# Shaping a minibinder against a DUF3145 family protein

The target was a DUF3145 family protein from Aestuariimicrobium, and the sequence used may represent one domain of it. Its binding site combined a surface of β-strands with neighboring loops and helices, offering both polar and hydrophobic side chains.

Target sequence: MISSRTMTDQPVTGVVQIHSTPSALRPHLEWALGGVIGVPTHLEWKPQPVEPNSWRAELAFAGRAGTGARLTSELARWQRVRFDVTETPRSGGAGQRWSVTPSLGVFAAATNEVGDIVVHEDRIRQAMAASVARGTDLHHGLEALLGAPWDAELEPFRRAEDDQVRWLHHVV

The starting design, a 68-residue minibinder: MARRSFFDPFWYRLRVQLRQWEADGLGDPASRRRARKLLRRAIRRARRDGDRDAYRALRALRRRYFRD

The predicted pose of the binder on its target:
Amino acid sequence: MISSRTMTDQPVTGVVQIHSTPSALRPHLEWALGGVIGVPTHLEWKPQPVEPNSWRAELAFAGRAGTGARLTSELARWQRVRFDVTETPRSGGAGQRWSVTPSLGVFAAATNEVGDIVVHEDRIRQAMAASVARGTDLHHGLEALLGAPWDAELEPFRRAEDDQVRWLHHVV
Amino acid sequence: MARRSFFDPFWYRLRVQLRQWEADGLGDPASRRRARKLLRRAIRRARRDGDRDAYRALRALRRRYFRD
């Protein structure tokens, strides 16, 4: 039974999905993941047909709160990897996600328990203030808070081998 | 209406949540609750959008794991 409700002690689970990496980085990424998770990590790499010489893999993980952020930092250092990370408390409730592309860098957001992005009210106020003060496009500012530019870059890689329903027949 | 799911992060989120449920163990209460909630949303979305293949697959999945 989980007896602690503090973020520092809370066990979490999550998924890392590497959507693309150059072939040569695969052992380096396994080493980096193993270092964070604390056990030797070997992934089932599959080709990523969206790009030549590109590979994809996924890993479910468990750890303490903050494991997802550490995994994100380690994978992002190479600046050649496209990936998503999710992390949620094992007891349930609000989680976190990260999306990373070489061109855009790291998107990070809090989520509710089913993965909807949660945007804190002061970030919305900041986007509105920036639009007024600097003439920046509010629509683009809100899209950035929701991770839309990252989704646009990542979606072709996320879906390269599957259509919407085929994977449902093979789940659990 | 034509399917628009290729650019909709909702379907990707569903896939991630089901992967997490599998990894946590199908009986894990928190992961099971999350999967059930998201599956209900997915069924309503597939029905609204007229996506009959997704609708049937999602209902079959719900029946398999949440009828007990």

All structures and outcomes described here were predicted by computation, and none was measured in an experiment.

In the starting model, the binder's second helix lay across the target's strands and also reached target Trp167. The third helix faced the target loop running from Glu113 to Asp116, while the fourth met target Leu168 and Val171. Each variant was made from the best design so far and compared with it.

## The hydrophobic patch and the acidic loop

Changing binder Phe7 to Gln and Leu18 to Asn was predicted to be severely damaging. Leu18 had rested against target Trp167, whereas Asn18 only grazed target Leu168. Gln7 made fuller contact with target Glu155 than Phe7 had, and the binder shifted, bringing its Leu61 against Trp167. A polar amide is a poor replacement for leucine beside an indole ring, which may explain the loss, although neither substitution was tested alone.

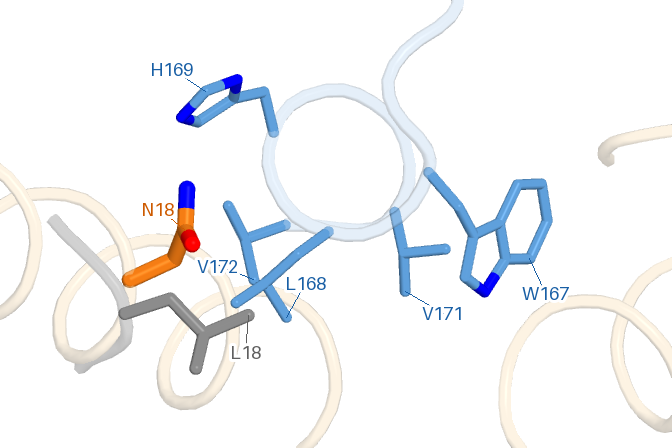
Binder Leu18 to Asn is shown near target Trp167 and Leu168, with the old side chain in gray, the new one in orange and target residues in blue. Here and below, any dashes link polar atoms that lie close in one sampled model; the text counts only contacts that most of the models share.

With binder Arg34 to Lys and Asp53 to Tyr, predicted binding was greatly reduced. Lys34 kept the contact with target Glu113, and Tyr53 brushed target His169, where the aspartate had had no regular partner. Elsewhere, binder Arg15 gained a salt bridge to target Glu58, but binder Tyr12 and Leu61 lost their contacts with target His19 and Val171, respectively. The modest changes at the substituted sites did not explain so large a drop.

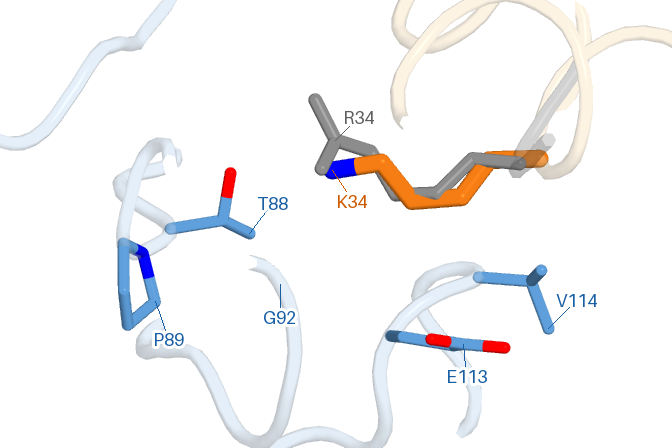
Binder Arg34 to Lys is shown with target Thr88, Glu113 and Val114.

The calculation disfavored a variant combining binder Ser5 to Gly and Leu58 to Glu. Position 5 had no stable contact in either form. Leu58 had lain against target Leu168, and glutamate gave up that contact, as might be expected of a charged group facing a hydrocarbon surface. Binder Tyr12 also lost its contact with target His19 and its hydrogen bond to target Asp84. Glycine could additionally have loosened the first helix.

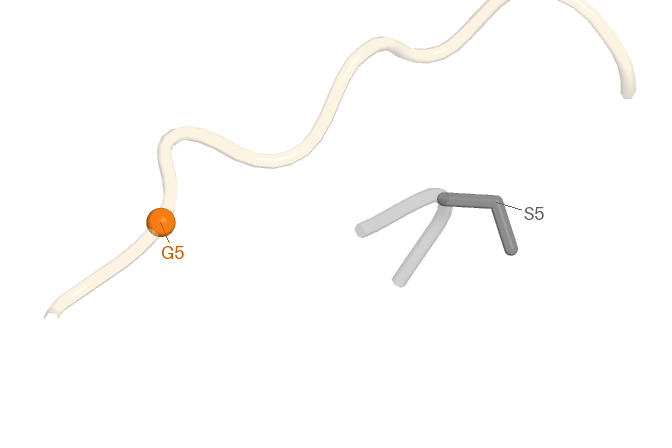
Binder Ser5 to Gly is shown with the old binder laid onto the new pose and no target residue near enough to draw.

A variant with binder Lys37 to Met and Leu61 to Met was expected to be a weaker binder. Met37 still touched target Val114 but, being uncharged, could not keep the lysine's salt bridge to target Glu113. Met61 lost the leucine's contact with target Val171. Each substitution thus removed an interaction, and either could have contributed.

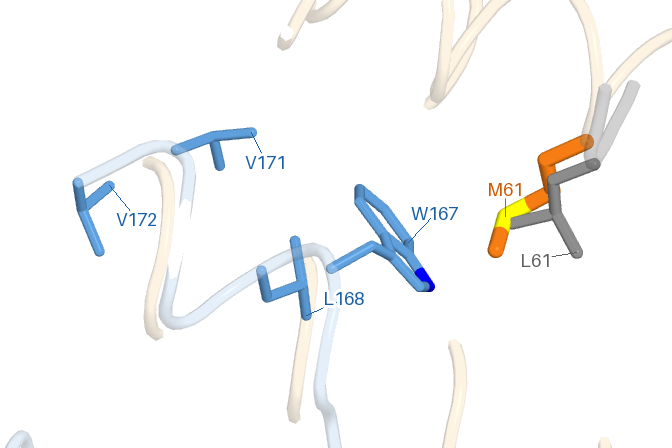
Binder Leu61 to Met is shown with target Trp167, Leu168, Val171 and Val172.

## The edges of the interface

The single substitution of binder Asp24 to Glu was strongly disfavored. Both side chains, on the second helix, touched target Thr13, hydrogen-bonded to it and formed a salt bridge with target Arg90. The contacts therefore did not explain the result. One possibility is that the extra methylene made the same interactions more costly to hold in place.

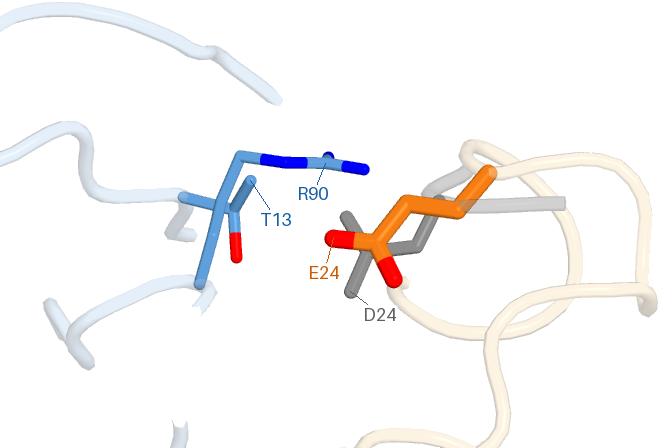
Binder Asp24 to Glu is shown beside target Thr13 and Arg90.

Changing binder Leu61 to Asp and Arg64 to Met sharply reduced predicted binding. On the fourth helix, Leu61 had contacted target Val171, while Arg64 had lightly touched target Val171 and Val172. The variant could not be placed reliably on the target, so its contacts were unknown. A carboxylate facing valine was a plausible liability, though its effect could not be separated from that of Met64.

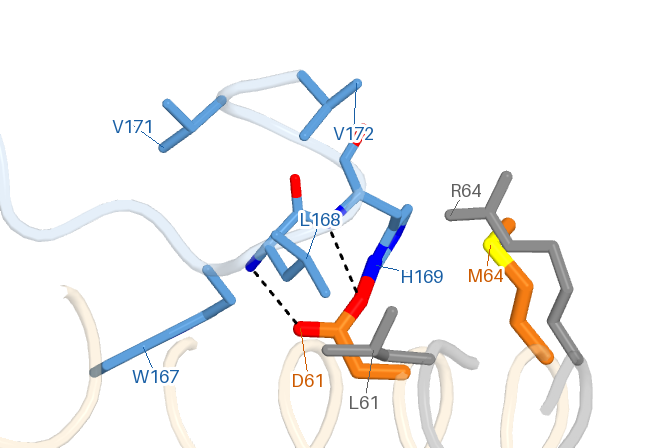
Binder Leu61 to Asp and Arg64 to Met are shown with target Leu168, Val171 and Val172.

Binder Leu26 to Ser, made alone, was predicted to be highly damaging. This loop leucine had made no lasting contact with the target, yet with serine the model found no dependable binding arrangement. No lost contact at this position accounted for that. Leu26 may instead have supported the binder's own fold between the second and third helices.

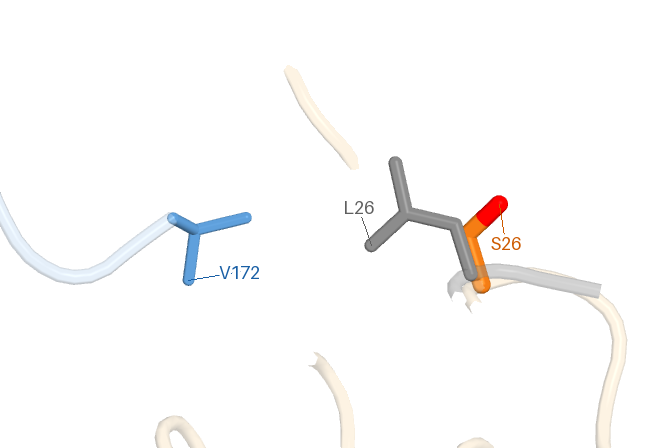
Binder Leu26 to Ser is shown with target Val172.

## The second helix and the target's strands

Pairing binder Gln17 to Arg with Ala57 to Ser gave what was expected to be a much weaker binder. The glutamine had only skimmed the target's acidic loop, whereas Arg17 hydrogen-bonded to target Thr88 and the backbone of Glu113 and leaned on Val114. However, binder positions 57 and 58 both lost contact with target Leu168, and binder Tyr12 and Gln20 no longer nestled against target His19 and Thr13. The new hydrogen bonds apparently did not compensate for the lost packing.

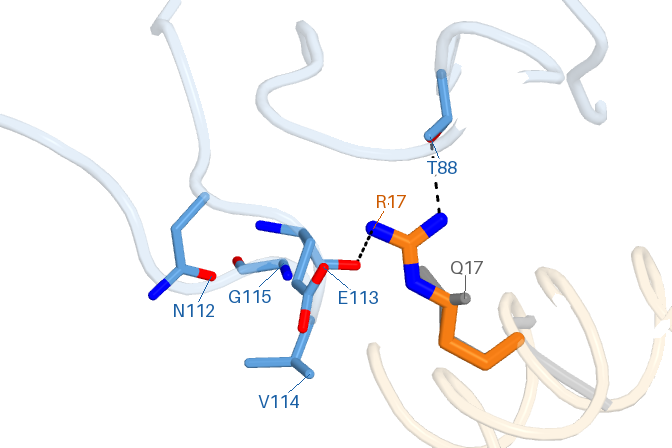
Binder Gln17 to Arg is shown with target Thr88, Glu113, Val114 and Gly115.

Binder Tyr12 to Asp together with Arg19 to Tyr was heavily disfavored by the calculation. Tyr12 had hydrogen-bonded to target Gln17 and Asp84 and lain against target His19 and Arg158. Arg19 had touched target Val15 and formed a salt bridge with target Glu58. No trustworthy pose emerged for the variant. Placing an acid near Asp84 and removing the positive partner of Glu58 were both likely costs.

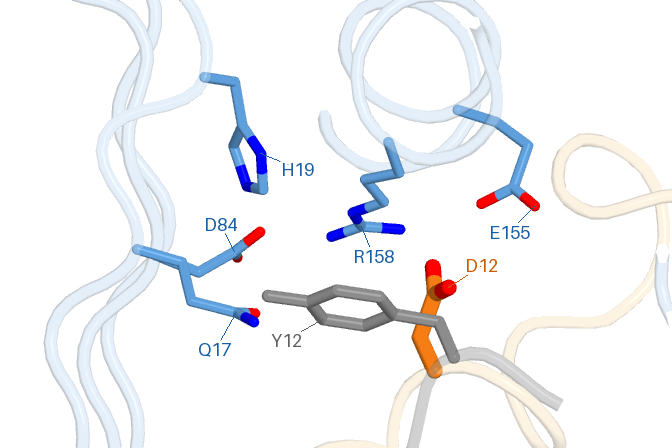
Binder Tyr12 to Asp is shown near target Gln17, His19, Asp84 and Arg158, with the variant laid onto the earlier design's pose.

When binder Phe6 to Tyr was combined with Trp11 to Arg, predicted binding was reduced. Neither residue at position 6 held a consistent contact. Arg11 met target Trp167 more fully than the tryptophan had, but it brought a positive charge close to target Arg159. The binder shifted, gaining polar contacts through its Arg13 and Arg15 while losing packing through its Pro9, Tyr12 and Leu18. Charge repulsion may have contributed to that rearrangement.

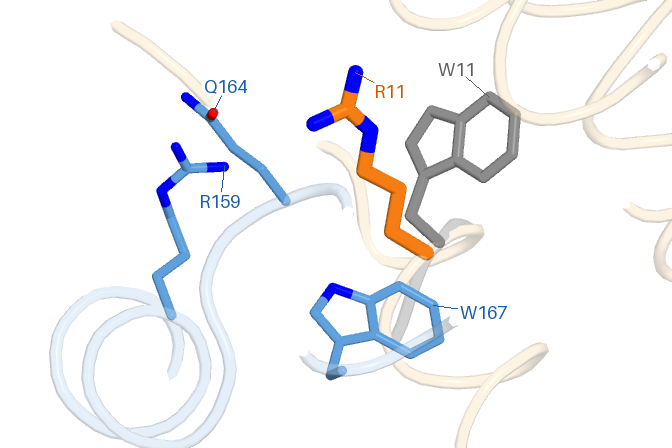
Binder Trp11 to Arg is shown with target Arg159, Gln164 and Trp167.

On its own, binder Tyr12 to Leu was predicted to be damaging. Leucine still fitted against target Asp84 and Arg158, but it lost the contacts with target Gln17 and His19 and could make none of the tyrosine's hydrogen bonds. Binder Arg15 gained a salt bridge to target Glu58, while binder Leu61 parted from target Val171. The result suggested that hydrophobic bulk alone was insufficient in this polar pocket.

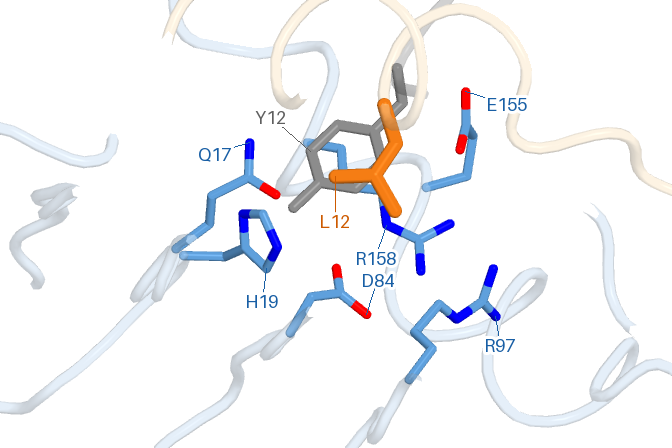
Binder Tyr12 to Leu is shown among target Gln17, His19, Asp84 and Arg158.

Binder Gln17 to Tyr was predicted to be advantageous. Where glutamine had made only glancing contact with the acidic loop, tyrosine settled against target Gly115. Glycine leaves the backbone exposed, which probably suited a flat aromatic ring. Binder Gln20 traded packing against target Thr13 and Gly14 for a hydrogen bond to target Thr88, and binder Arg64 gained one to the backbone of target Val172. This variant became the best design so far, and Tyr17 was carried forward.

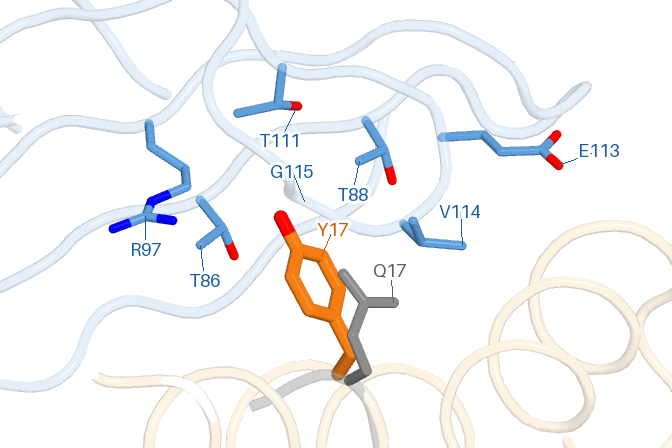
Binder Gln17 to Tyr is shown with target Thr86, Thr88, Val114 and Gly115.

On that background, binder Arg13 to Leu and Arg15 to Lys were predicted to be tolerated, with about the same outcome as their parent. Position 13 exchanged a salt bridge with target Asp116 for contact with target Arg97. Arg15 in the parent paired with target Glu161 and hydrogen-bonded to the backbone of target Arg158. Lys15 kept the salt bridge, lost the hydrogen bond and touched target Trp167. Binder Tyr17 and Asp53 also gained contacts with target Thr86 and Val165. Gains and losses seemed to balance, and the substitutions were not kept.

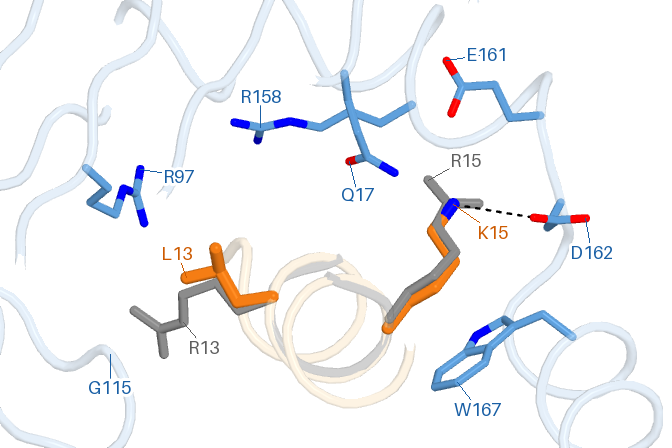
Binder Arg13 to Leu and Arg15 to Lys are shown with target Arg97, Arg158, Glu161 and Trp167.

## The first and fourth helices

The variant carrying binder Phe7 to Leu and Ala57 to Val was expected to be a far weaker binder. Position 7 stayed marginal, with its light contacts moving from around target Asp151 and Glu155 toward Glu143. Ala57 had just reached target Leu168, whereas Val57 sat against target Val165, and binder Arg64 lost its hydrogen bond to target Val172. Valine's branched side chain may have suited the helix poorly, but the contacts did not clearly explain the size of the loss.

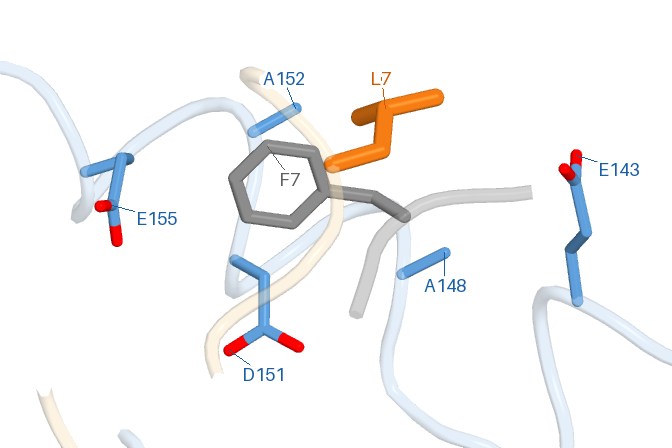
Binder Phe7 to Leu is shown with target Glu143, Ala148, Asp151 and Glu155.

Binder Arg3 to Lys and Arg64 to Lys left predicted binding essentially unchanged. Position 3 had no persistent target partner in either form. Lys64 only brushed target Val172 and gave up the arginine's hydrogen bond to its backbone, suggesting that this bond mattered little. Both substitutions preserved the positive charge, and neither was carried forward.

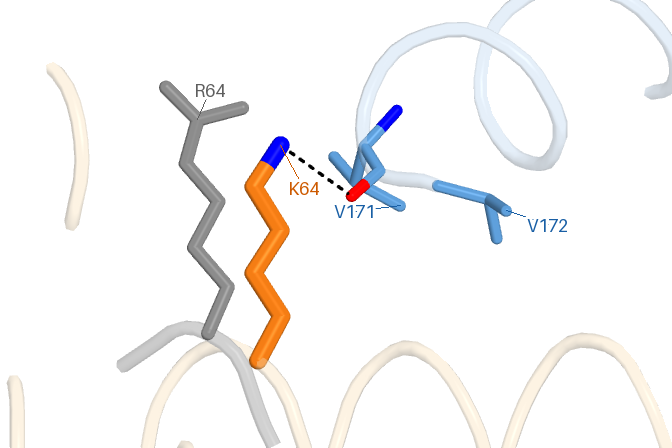
Binder Arg64 to Lys is shown beside target Val171 and Val172.

Binder Phe6 to Leu with Asp53 to Asn was strongly disfavored. In the best design so far, Phe6 lay against target Leu146, and its backbone hydrogen-bonded to target Glu143. Leu6 kept neither interaction, and Asn53 lost a faint contact with target Val165. Binder Gln20 and Arg34 gained hydrogen bonds to the target's backbone, while binder Arg15 and Arg64 lost theirs. The missing ring may have mattered, as may the missing charge at position 53.

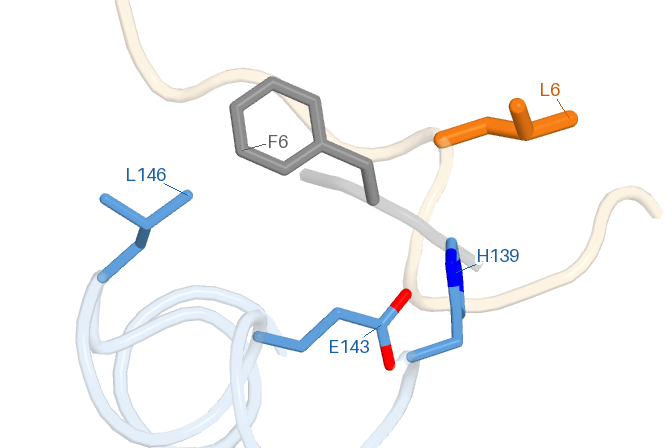
Binder Phe6 to Leu is shown with target His139, Glu143 and Leu146.

## The polar sites on the target's strands

Changing binder Asp24 to Lys and Ala54 to Arg was predicted to be very damaging. Asp24 had touched and hydrogen-bonded to target Thr13, while Ala54 had no regular target contact. The variant's placement was too uncertain to assign new contacts. Lysine near target Arg90 could have been repelled, and, like the earlier glutamate, it may have been too long. A bulky Arg54 could also have disturbed the binder's fold.

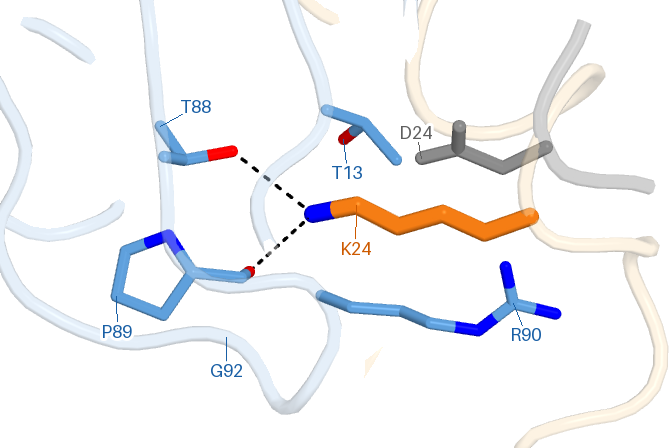
Binder Asp24 to Lys is shown with target Thr13, Thr88 and Arg90.

With binder Ser5 to Arg and Tyr12 to Trp, predicted binding was improved. Ser5 had grazed target Glu143, and Arg5 made no stable contact. Trp12 kept the hydrogen bond to target Gln17 and the packing against target Asp84 and Arg158. It gave up hydrogen bonds to target His19 and Asp84 but reached target Arg97. Elsewhere, binder Val16 gained contact with target Val15, binder Arg34 touched and hydrogen-bonded to target Thr88, and binder Arg64 lost its bond to target Val172. A broad indole can lie against arginines while donating a hydrogen bond, making Trp12 a plausible source of the gain, though it was not tested alone. Both substitutions were kept.

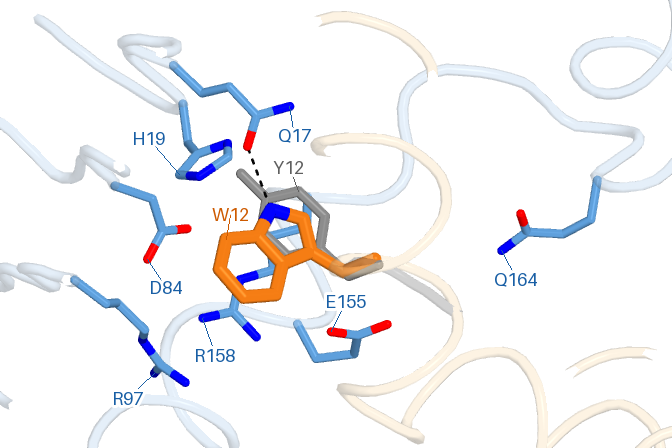
Binder Tyr12 to Trp is shown among target Gln17, Asp84, Arg97 and Arg158.

## The whole interface

The best design overall carried Ser5 to Arg, Tyr12 to Trp and Gln17 to Tyr, and its predicted binding was greatly improved over the start. Its interface was modelled with confidence.

Final sequence: MARRRFFDPFWWRLRVYLRQWEADGLGDPASRRRARKLLRRAIRRARRDGDRDAYRALRALRRRYFRD

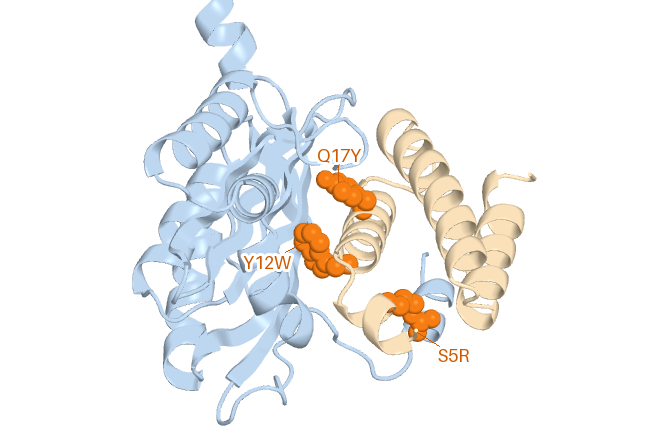
The final complex is shown with the target in pale blue, the binder in pale orange and the side chains that differ from the start as orange spheres.

The predictions favored an interface built around the binder's second helix. Position 12 did best with an aromatic hydrogen-bond donor facing target Gln17, Asp84 and the nearby arginines, position 17 with tyrosine against target Gly115, and position 24 with a short aspartate beside target Thr13. Binder Gln20 added hydrogen bonds, and binder Arg19 paired with target Glu58.

On either side, the favored designs matched the target's local chemistry. Binder Leu14 and Leu18 covered target Trp167, while binder Ala57, Leu58 and Leu61 offered nonpolar surfaces to target Leu168 and Val171. Positively charged binder Arg34, Lys37 and Arg41 faced the acidic loop. Support for these positions came from paired substitutions or modelled contacts alone, so their individual importance remained less certain.

The predictions argued against polar or charged replacements for the nonpolar residues on the hydrophobic patch, a nonaromatic residue at position 12 and a longer side chain at position 24. They also favored keeping binder Leu26, even though it had no lasting contact with the target.